The target is 50S ribosomal protein L17 from Katanobacteria.

Target sequence: MRHRVKKTHLNRDYDHRRALRRNLVRSFVVNGFIKTTKPKAVFLRSKVERLVKWAKNGNLSSRRKLLAEIPSAGIVAKFISDAKVFKDRKGGYTTLVNLGKRVGDKADMVKMKWSDSVKDKKVEKQTKEK

Starting minibinder: MEELKDRFNEKLDKILMENPDLSRAEVEATMLRTLREFVLEQVREGMSEAEAEALVDDEAPDDPEGKAEIMADVRALLAQ

Predicted complex (target, then binder):
Amino acid sequence: MRHRVKKTHLNRDYDHRRALRRNLVRSFVVNGFIKTTKPKAVFLRSKVERLVKWAKNGNLSSRRKLLAEIPSAGIVAKFISDAKVFKDRKGGYTTLVNLGKRVGDKADMVKMKWSDSVKDKKVEKQTKEK
Amino acid sequence: MEELKDRFNEKLDKILMENPDLSRAEVEATMLRTLREFVLEQVREGMSEAEAEALVDDEAPDDPEGKAEIMADVRALLAQ
């Protein structure tokens, strides 16, 4: 008479997580950074760095893969243009900056942004403003 | 070859930025049509069949149907 009522076997969280990841990837491409929880940023970084490899190549095969993640040809073209500064770099295109714990749930928050050289000047500006 | 790929990609980027509302299917058609037209233009200006094939291989390595269509057009142009 007692039945173990299973929660649904459908993993709709998987589909929601895929949609959220796609939106965060698109936000990174458009804005040059994202702010999210540390576990999400670590996962997202591996995906973003793969996308940068394709953007550096820029051939039609690579553009098709980029369009699967970023369904706007104009944004993909912008991303390919932005990635050219890393043409000779083999990795490390993004940097995670700790933002501390979020109020409420105390999640570790980070900012993921483009790495380097131009950024060194902007980091100086940011610290000076604070 | 790198200069040709840069010229092609710059041309394609301009078209796609000027047409931001294209559907996925329209983008795909635009990419292939632009490559085809660029390759045929280069062949008219003296690019060899072997050079055309190398450019198509570099740009569309995962698209054997697209390559075959472009190269058929290249061979037809050269046979005139």

All structures here are computed, and the effect of each mutation is inferred from those predictions rather than measured.

The first trial is Leu32Trp, in the binder's second helix, where the leucine only grazes target Leu60. Following the mutation, the complex shows essentially unchanged predicted binding. The tryptophan packs against Leu60, but binder Asn9 loses its hydrogen bond to target Arg63, so gains and losses may cancel. The starting design remains the baseline.

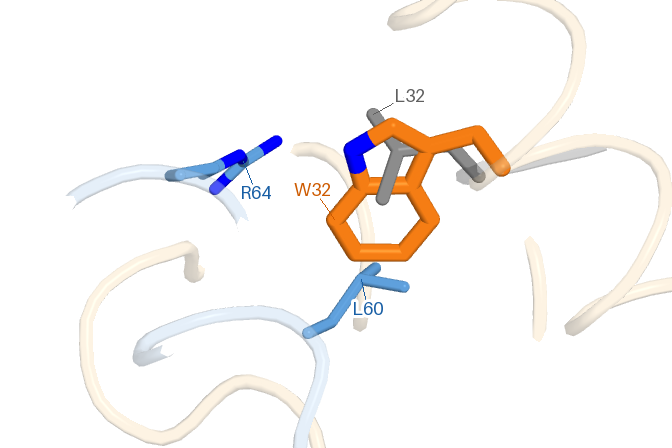
Leu32Trp beside target Leu60 and Arg64, with the old side chain gray, the new one orange and target residues blue. Throughout, dashed lines are the polar contacts of just the one model drawn; only those that persist from model to model count as bonds in the text.

Val27Gln changes a second-helix residue that rests on target Ala73. It renders the binder more potent at binding the target in the prediction, and becomes the baseline. The glutamine lies against target Leu67, and binder Glu59 gains a hydrogen bond to the backbone of target Leu60. Glutamine suits a helix better than β-branched valine does, which may contribute.

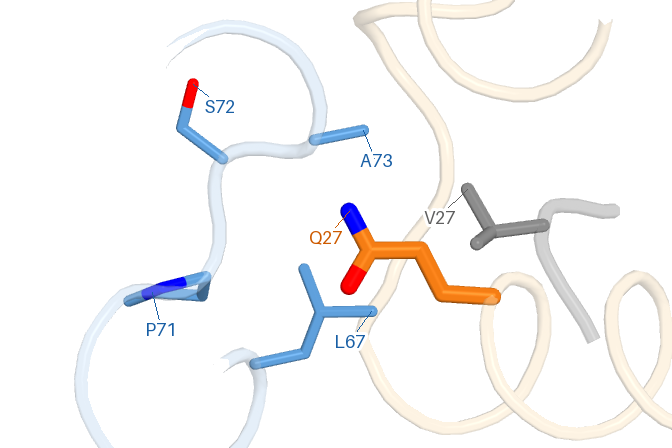
Val27Gln with target Leu67, Pro71, Ser72 and Ala73.

Asp62Tyr replaces a binder loop residue that hydrogen-bonds to target Ser61 and forms a salt bridge with target Arg64. Per the model, it probably impairs recognition of the target, and it is dropped. The variant has no reliably predicted binding position. A bulky, neutral ring may be a poor substitute for a small acid beside this basic surface.

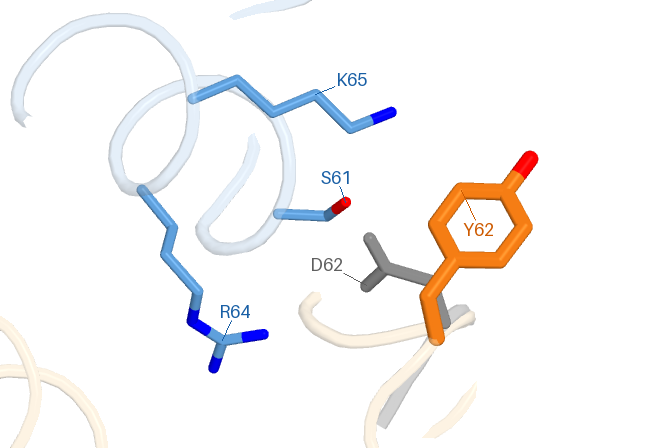
Asp62Tyr, overlaid on the earlier design's pose, with target Ser61, Arg64 and Lys65.

Arg24Glu reverses a charge in the second helix, where the arginine brushes target Leu67 and Ala68. It yields a binder that is expected to grip the target less firmly than the baseline, which stays. The glutamate forms a salt bridge with target Arg22 instead. That pairing apparently does not replace what arginine's long side chain offers near Leu67 and Ala68.

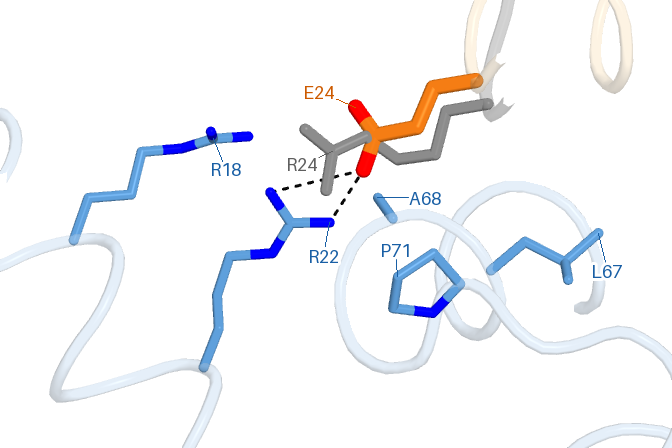
Arg24Glu with target Arg18, Arg22, Leu67, Ala68 and Pro71.

Asp13Ala, in the first helix, removes a side chain that forms a salt bridge with target Arg63 and leans on target Ala77. Under this mutation, predicted affinity hardly moves, and the baseline stands. Alanine makes only glancing contact with either residue. The salt bridge therefore seems dispensable, although alanine's preference for helices could be masking a cost.

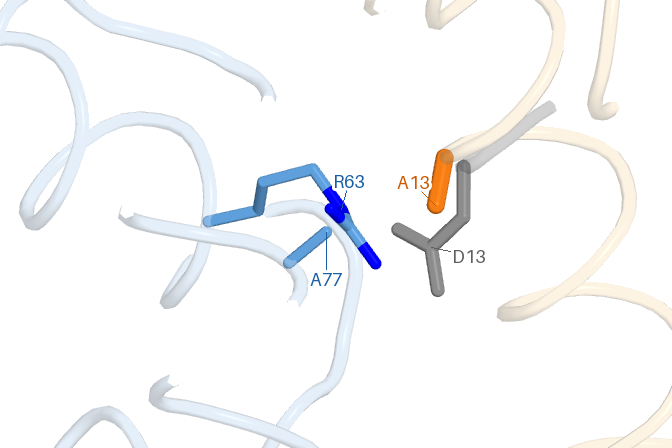
Asp13Ala with target Arg63 and Ala77.

Leu16Ala shortens a first-helix residue that packs against target Ala73. Following the mutation, the complex shows improved binding in the model, and Ala16 joins the baseline. The alanine still reaches Ala73. The target has only small residues here, Ala73, Gly74 and Ala77, and a methyl group plausibly lets the two helices sit together more comfortably.

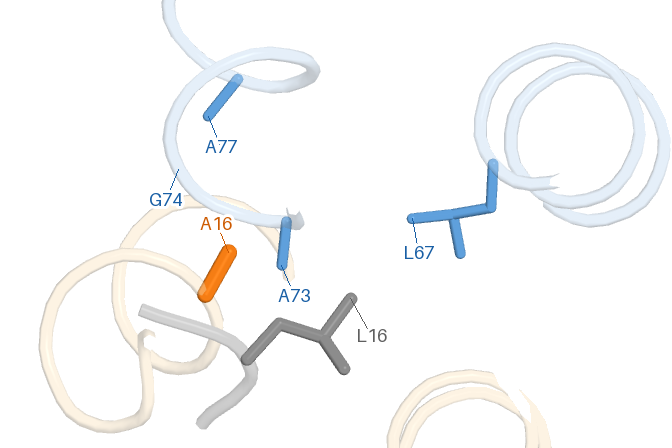
Leu16Ala with target Leu67, Ala73, Gly74 and Ala77.

Arg24His alters the binder arginine, which now lies against target Leu67 and Ala68. It renders the binder less potent by prediction and is not kept. Histidine retains Leu67 but loses Ala68, even as binder Glu28 gains a salt bridge with target Arg64. The shorter, stiffer side chain probably cannot span both residues.

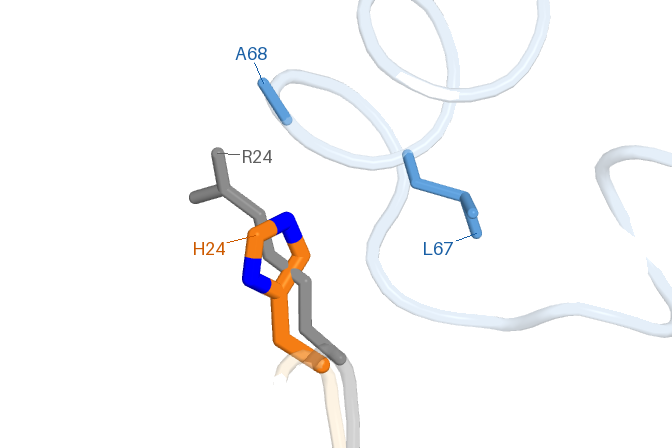
Arg24His with target Leu67 and Ala68.

Asp13Asn/Glu28Tyr removes two binder acids: Asp13 pairs with target Arg63, and Glu28, in the second helix, packs against target Arg64. Per the model, the pair probably impairs recognition, so the baseline holds. Asn13 hydrogen-bonds to Arg63 and touches target Ala77, while Tyr28 covers target Leu60 and Arg64. Binder Asp63 loses its salt bridge with Arg64. This trial alone cannot assign the loss to either mutation.

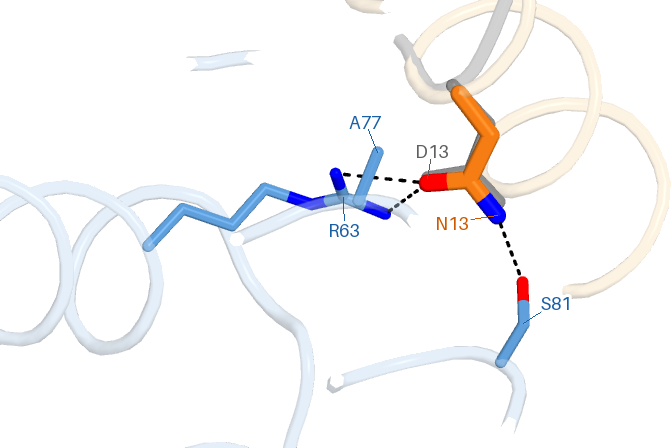
Asp13Asn with target Arg63, Ala77 and Ser81.

Glu28Tyr is next tried alone, again replacing the glutamate that rests on target Arg64. It yields a binder modelled to grip less firmly than the baseline and is set aside. The tyrosine again covers target Leu60 and Arg64, and the salt bridge from binder Asp63 again disappears. This mutation is thus enough to account for the previous decline, and Arg64 seems to prefer acidic neighbors to added aromatic packing.

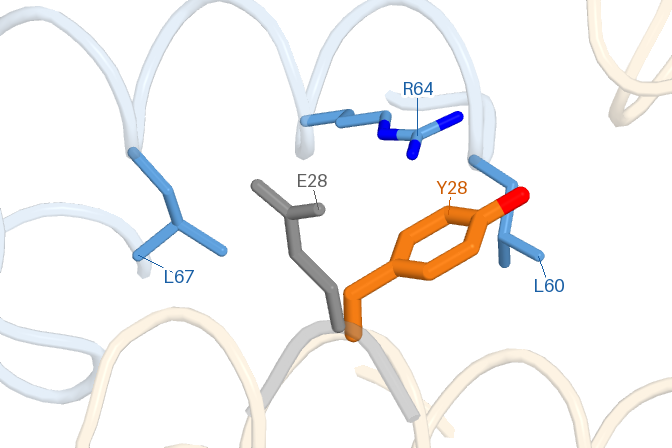
Glu28Tyr with target Leu60, Arg64 and Leu67.

Asp13Thr/Glu59Gln changes the binder's aspartate partner of target Arg63 together with a third-helix glutamate, which packs on target Asn59 and hydrogen-bonds to the backbone of target Leu60 and Ser61. Under the pair, computed affinity moves upward, and both enter the baseline. Thr13 hydrogen-bonds to Arg63, and Gln59 keeps most of the glutamate's contacts. Binder Leu12 and Met17 gain packing on target Leu60 and Ala77, respectively, while binder Asp62 loses its bond to Ser61. Neutral polar groups appear sufficient at both sites, but neither mutation can be credited separately.

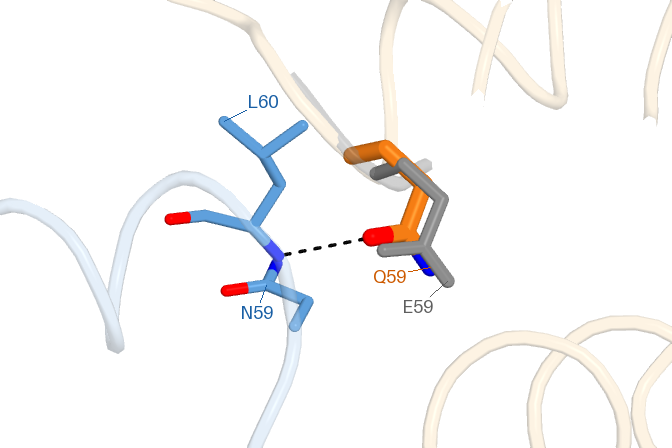
Glu59Gln with target Asn59 and Leu60.

Arg24Leu/Met31Val changes two second-helix residues, the arginine lying on target Leu67 and Ala68 and the methionine on target Leu60 and Arg63. Following these mutations, the complex shows severely impaired predicted binding, and both are discarded. The model finds no dependable placement for the binder. Two long, flexible side chains become shorter, branched ones, which may leave the interface underpacked, though their individual effects are unknown.

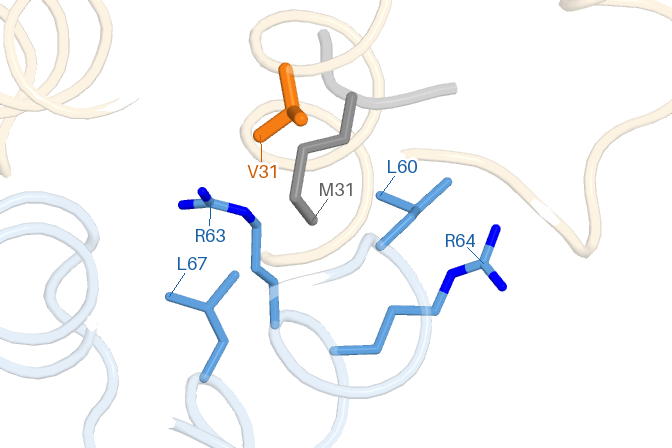
Met31Val with target Leu60, Arg63, Arg64 and Leu67.

Gln59Tyr replaces the binder glutamine that sits against target Asn59 and bonds to the backbone of target Leu60 and Ser61. It renders the binder far less potent in the prediction, so glutamine stays. Tyrosine makes only a backbone-to-backbone bond with Leu60. Despite some new contacts elsewhere, binder Pro20 loses its backbone bond to target Gly74, and binder Arg24 leaves target Leu67. The ring probably cannot reproduce the side-chain hydrogen bond that both glutamate and glutamine make.

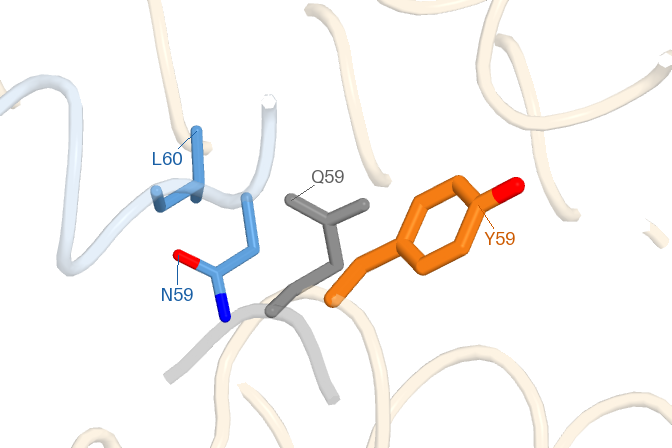
Gln59Tyr with target Asn59 and Leu60.

Gln27Ala trims the binder residue now packed against target Leu67 and Ala73. Per the model, it probably enhances recognition, and it is carried forward. Alanine only skims those two residues, so added contact does not explain the gain. Helix propensity rises from valine to glutamine to alanine, matching the order of the outcomes, so this position may matter mostly for supporting the helix.

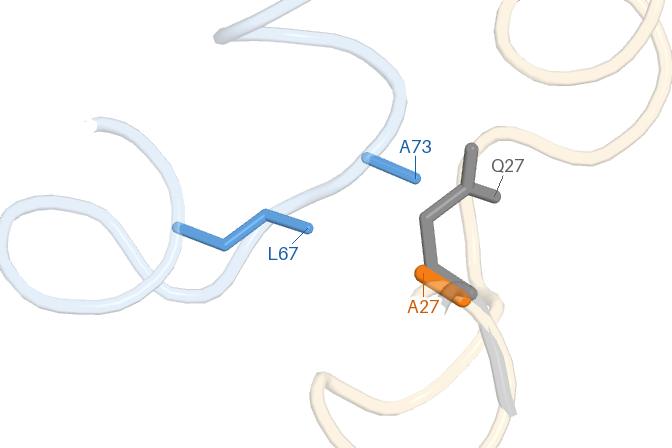
Gln27Ala with target Leu67 and Ala73.

Met31Gln puts a polar side chain where the binder's methionine packs against target Leu60 and Arg63. It yields a binder predicted to grip less firmly, leaving the baseline in place. Glutamine touches the same two residues, and binder Glu10 even gains a salt bridge with target Lys84. The likely cost is chemical, since an amide is harder to bury against a leucine than methionine's nonpolar side chain.

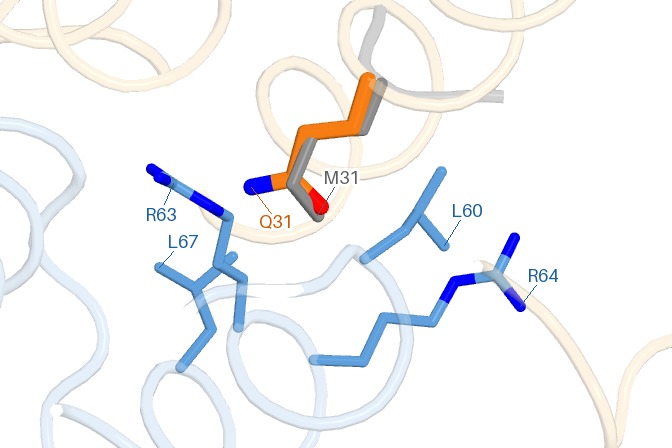
Met31Gln with target Leu60, Arg63, Arg64 and Leu67.

Asn9Ser shortens a first-helix residue that hydrogen-bonds to the backbone of target Asn57, packs on target Gly58 and has a backbone-mediated bond with target Arg63. Under the mutation, expected affinity stays about level, and it is not adopted. Serine gives up Asn57 and Gly58 but adds a second bond to Arg63, which looks like an even exchange.

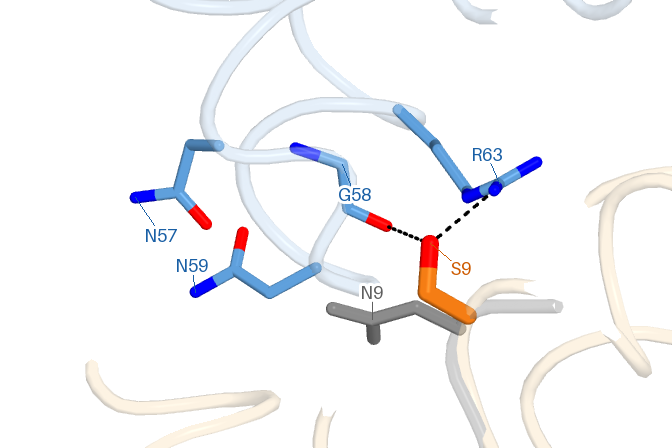
Asn9Ser with target Asn57, Gly58, Asn59 and Arg63.

Ala16Val enlarges the binder residue resting on target Ala73. Following the mutation, the complex shows impaired binding in the model, and alanine is retained. Valine touches both Ala73 and target Ala77, but binder Leu12 and Leu35 lose their packing on target Leu60. With leucine also behind alanine, extra bulk here seems to disturb the fit.

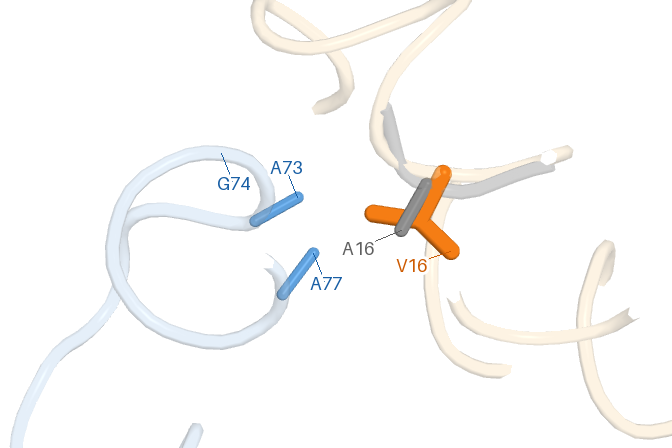
Ala16Val with target Ala73, Gly74 and Ala77.

Arg24Trp/Asp62Gln changes the binder arginine on target Leu67 and Ala68 along with the loop aspartate, now only loosely near target Ser61 and Lys65. The pair renders the binder less potent by prediction and is left out. Tryptophan touches Leu67 alone, and glutamine finds no stable partner. Losing Ala68 echoes the histidine variant, but either mutation could be responsible.

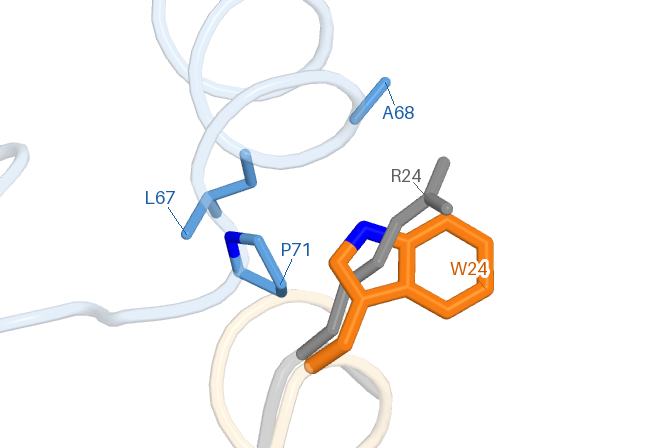
Arg24Trp with target Leu67, Ala68 and Pro71.

Met17Phe replaces a first-helix methionine that packs against target Ala77. Per the model, it probably leaves recognition intact, and the baseline is unchanged. Phenylalanine keeps Ala77 and also reaches target Lys78. There appears to be room for a ring here, but little reward for it.

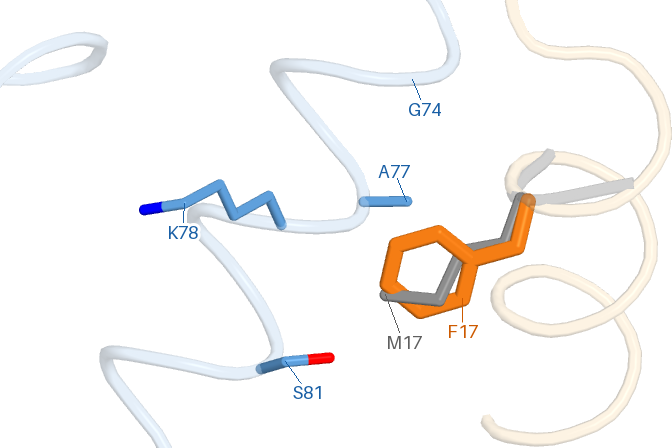
Met17Phe with target Gly74, Ala77, Lys78 and Ser81.

The best design overall is Asp13Thr/Leu16Ala/Val27Ala/Glu59Gln. It is predicted to bind far better than the starting design, with a confidently modelled interface.

Final minibinder: MEELKDRFNEKLTKIAMENPDLSRAEAEATMLRTLREFVLEQVREGMSEAEAEALVDDQAPDDPEGKAEIMADVRALLAQ

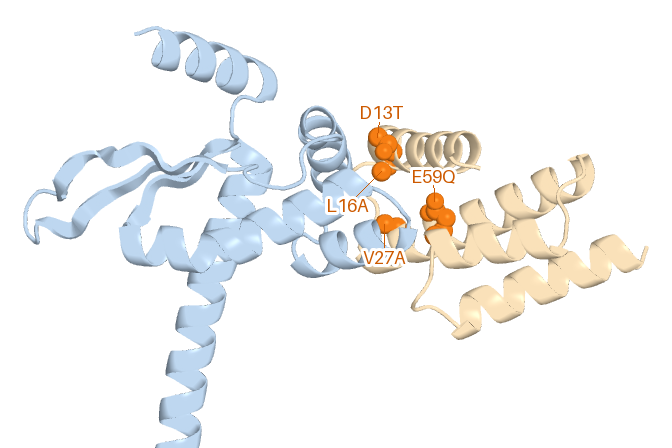
The final complex, with the target pale blue, the binder pale orange and side chains that differ from the start as orange spheres.

The predictions favor a binder that covers target Leu60 with nonpolar side chains, supplied by binder Leu12, Met31 and Leu35, with methionine preferred to glutamine at position 31. They favor a slim polar residue at binder position 59, glutamine in the best design, to hydrogen-bond to the target backbone at Leu60. Target Arg64 is best served by acids, binder Glu28 and Asp63, whereas target Arg63 accepts neutral hydrogen-bonding partners at binder positions 9 and 13. Binder Arg24, stretched across target Leu67 and Ala68, outperforms every design that replaces it.

Near target Ala73, the predictions favor alanine at binder positions 16 and 27 over the larger residues tried. Aromatic rings are tolerated without benefit at binder positions 17 and 32, and are best avoided at 24, 28, 62 and especially 59. Extra contacts or salt bridges alone are a poor guide on this target, where the favored designs remove bulk near Ala73 while preserving the packing and hydrogen bonds around Leu60.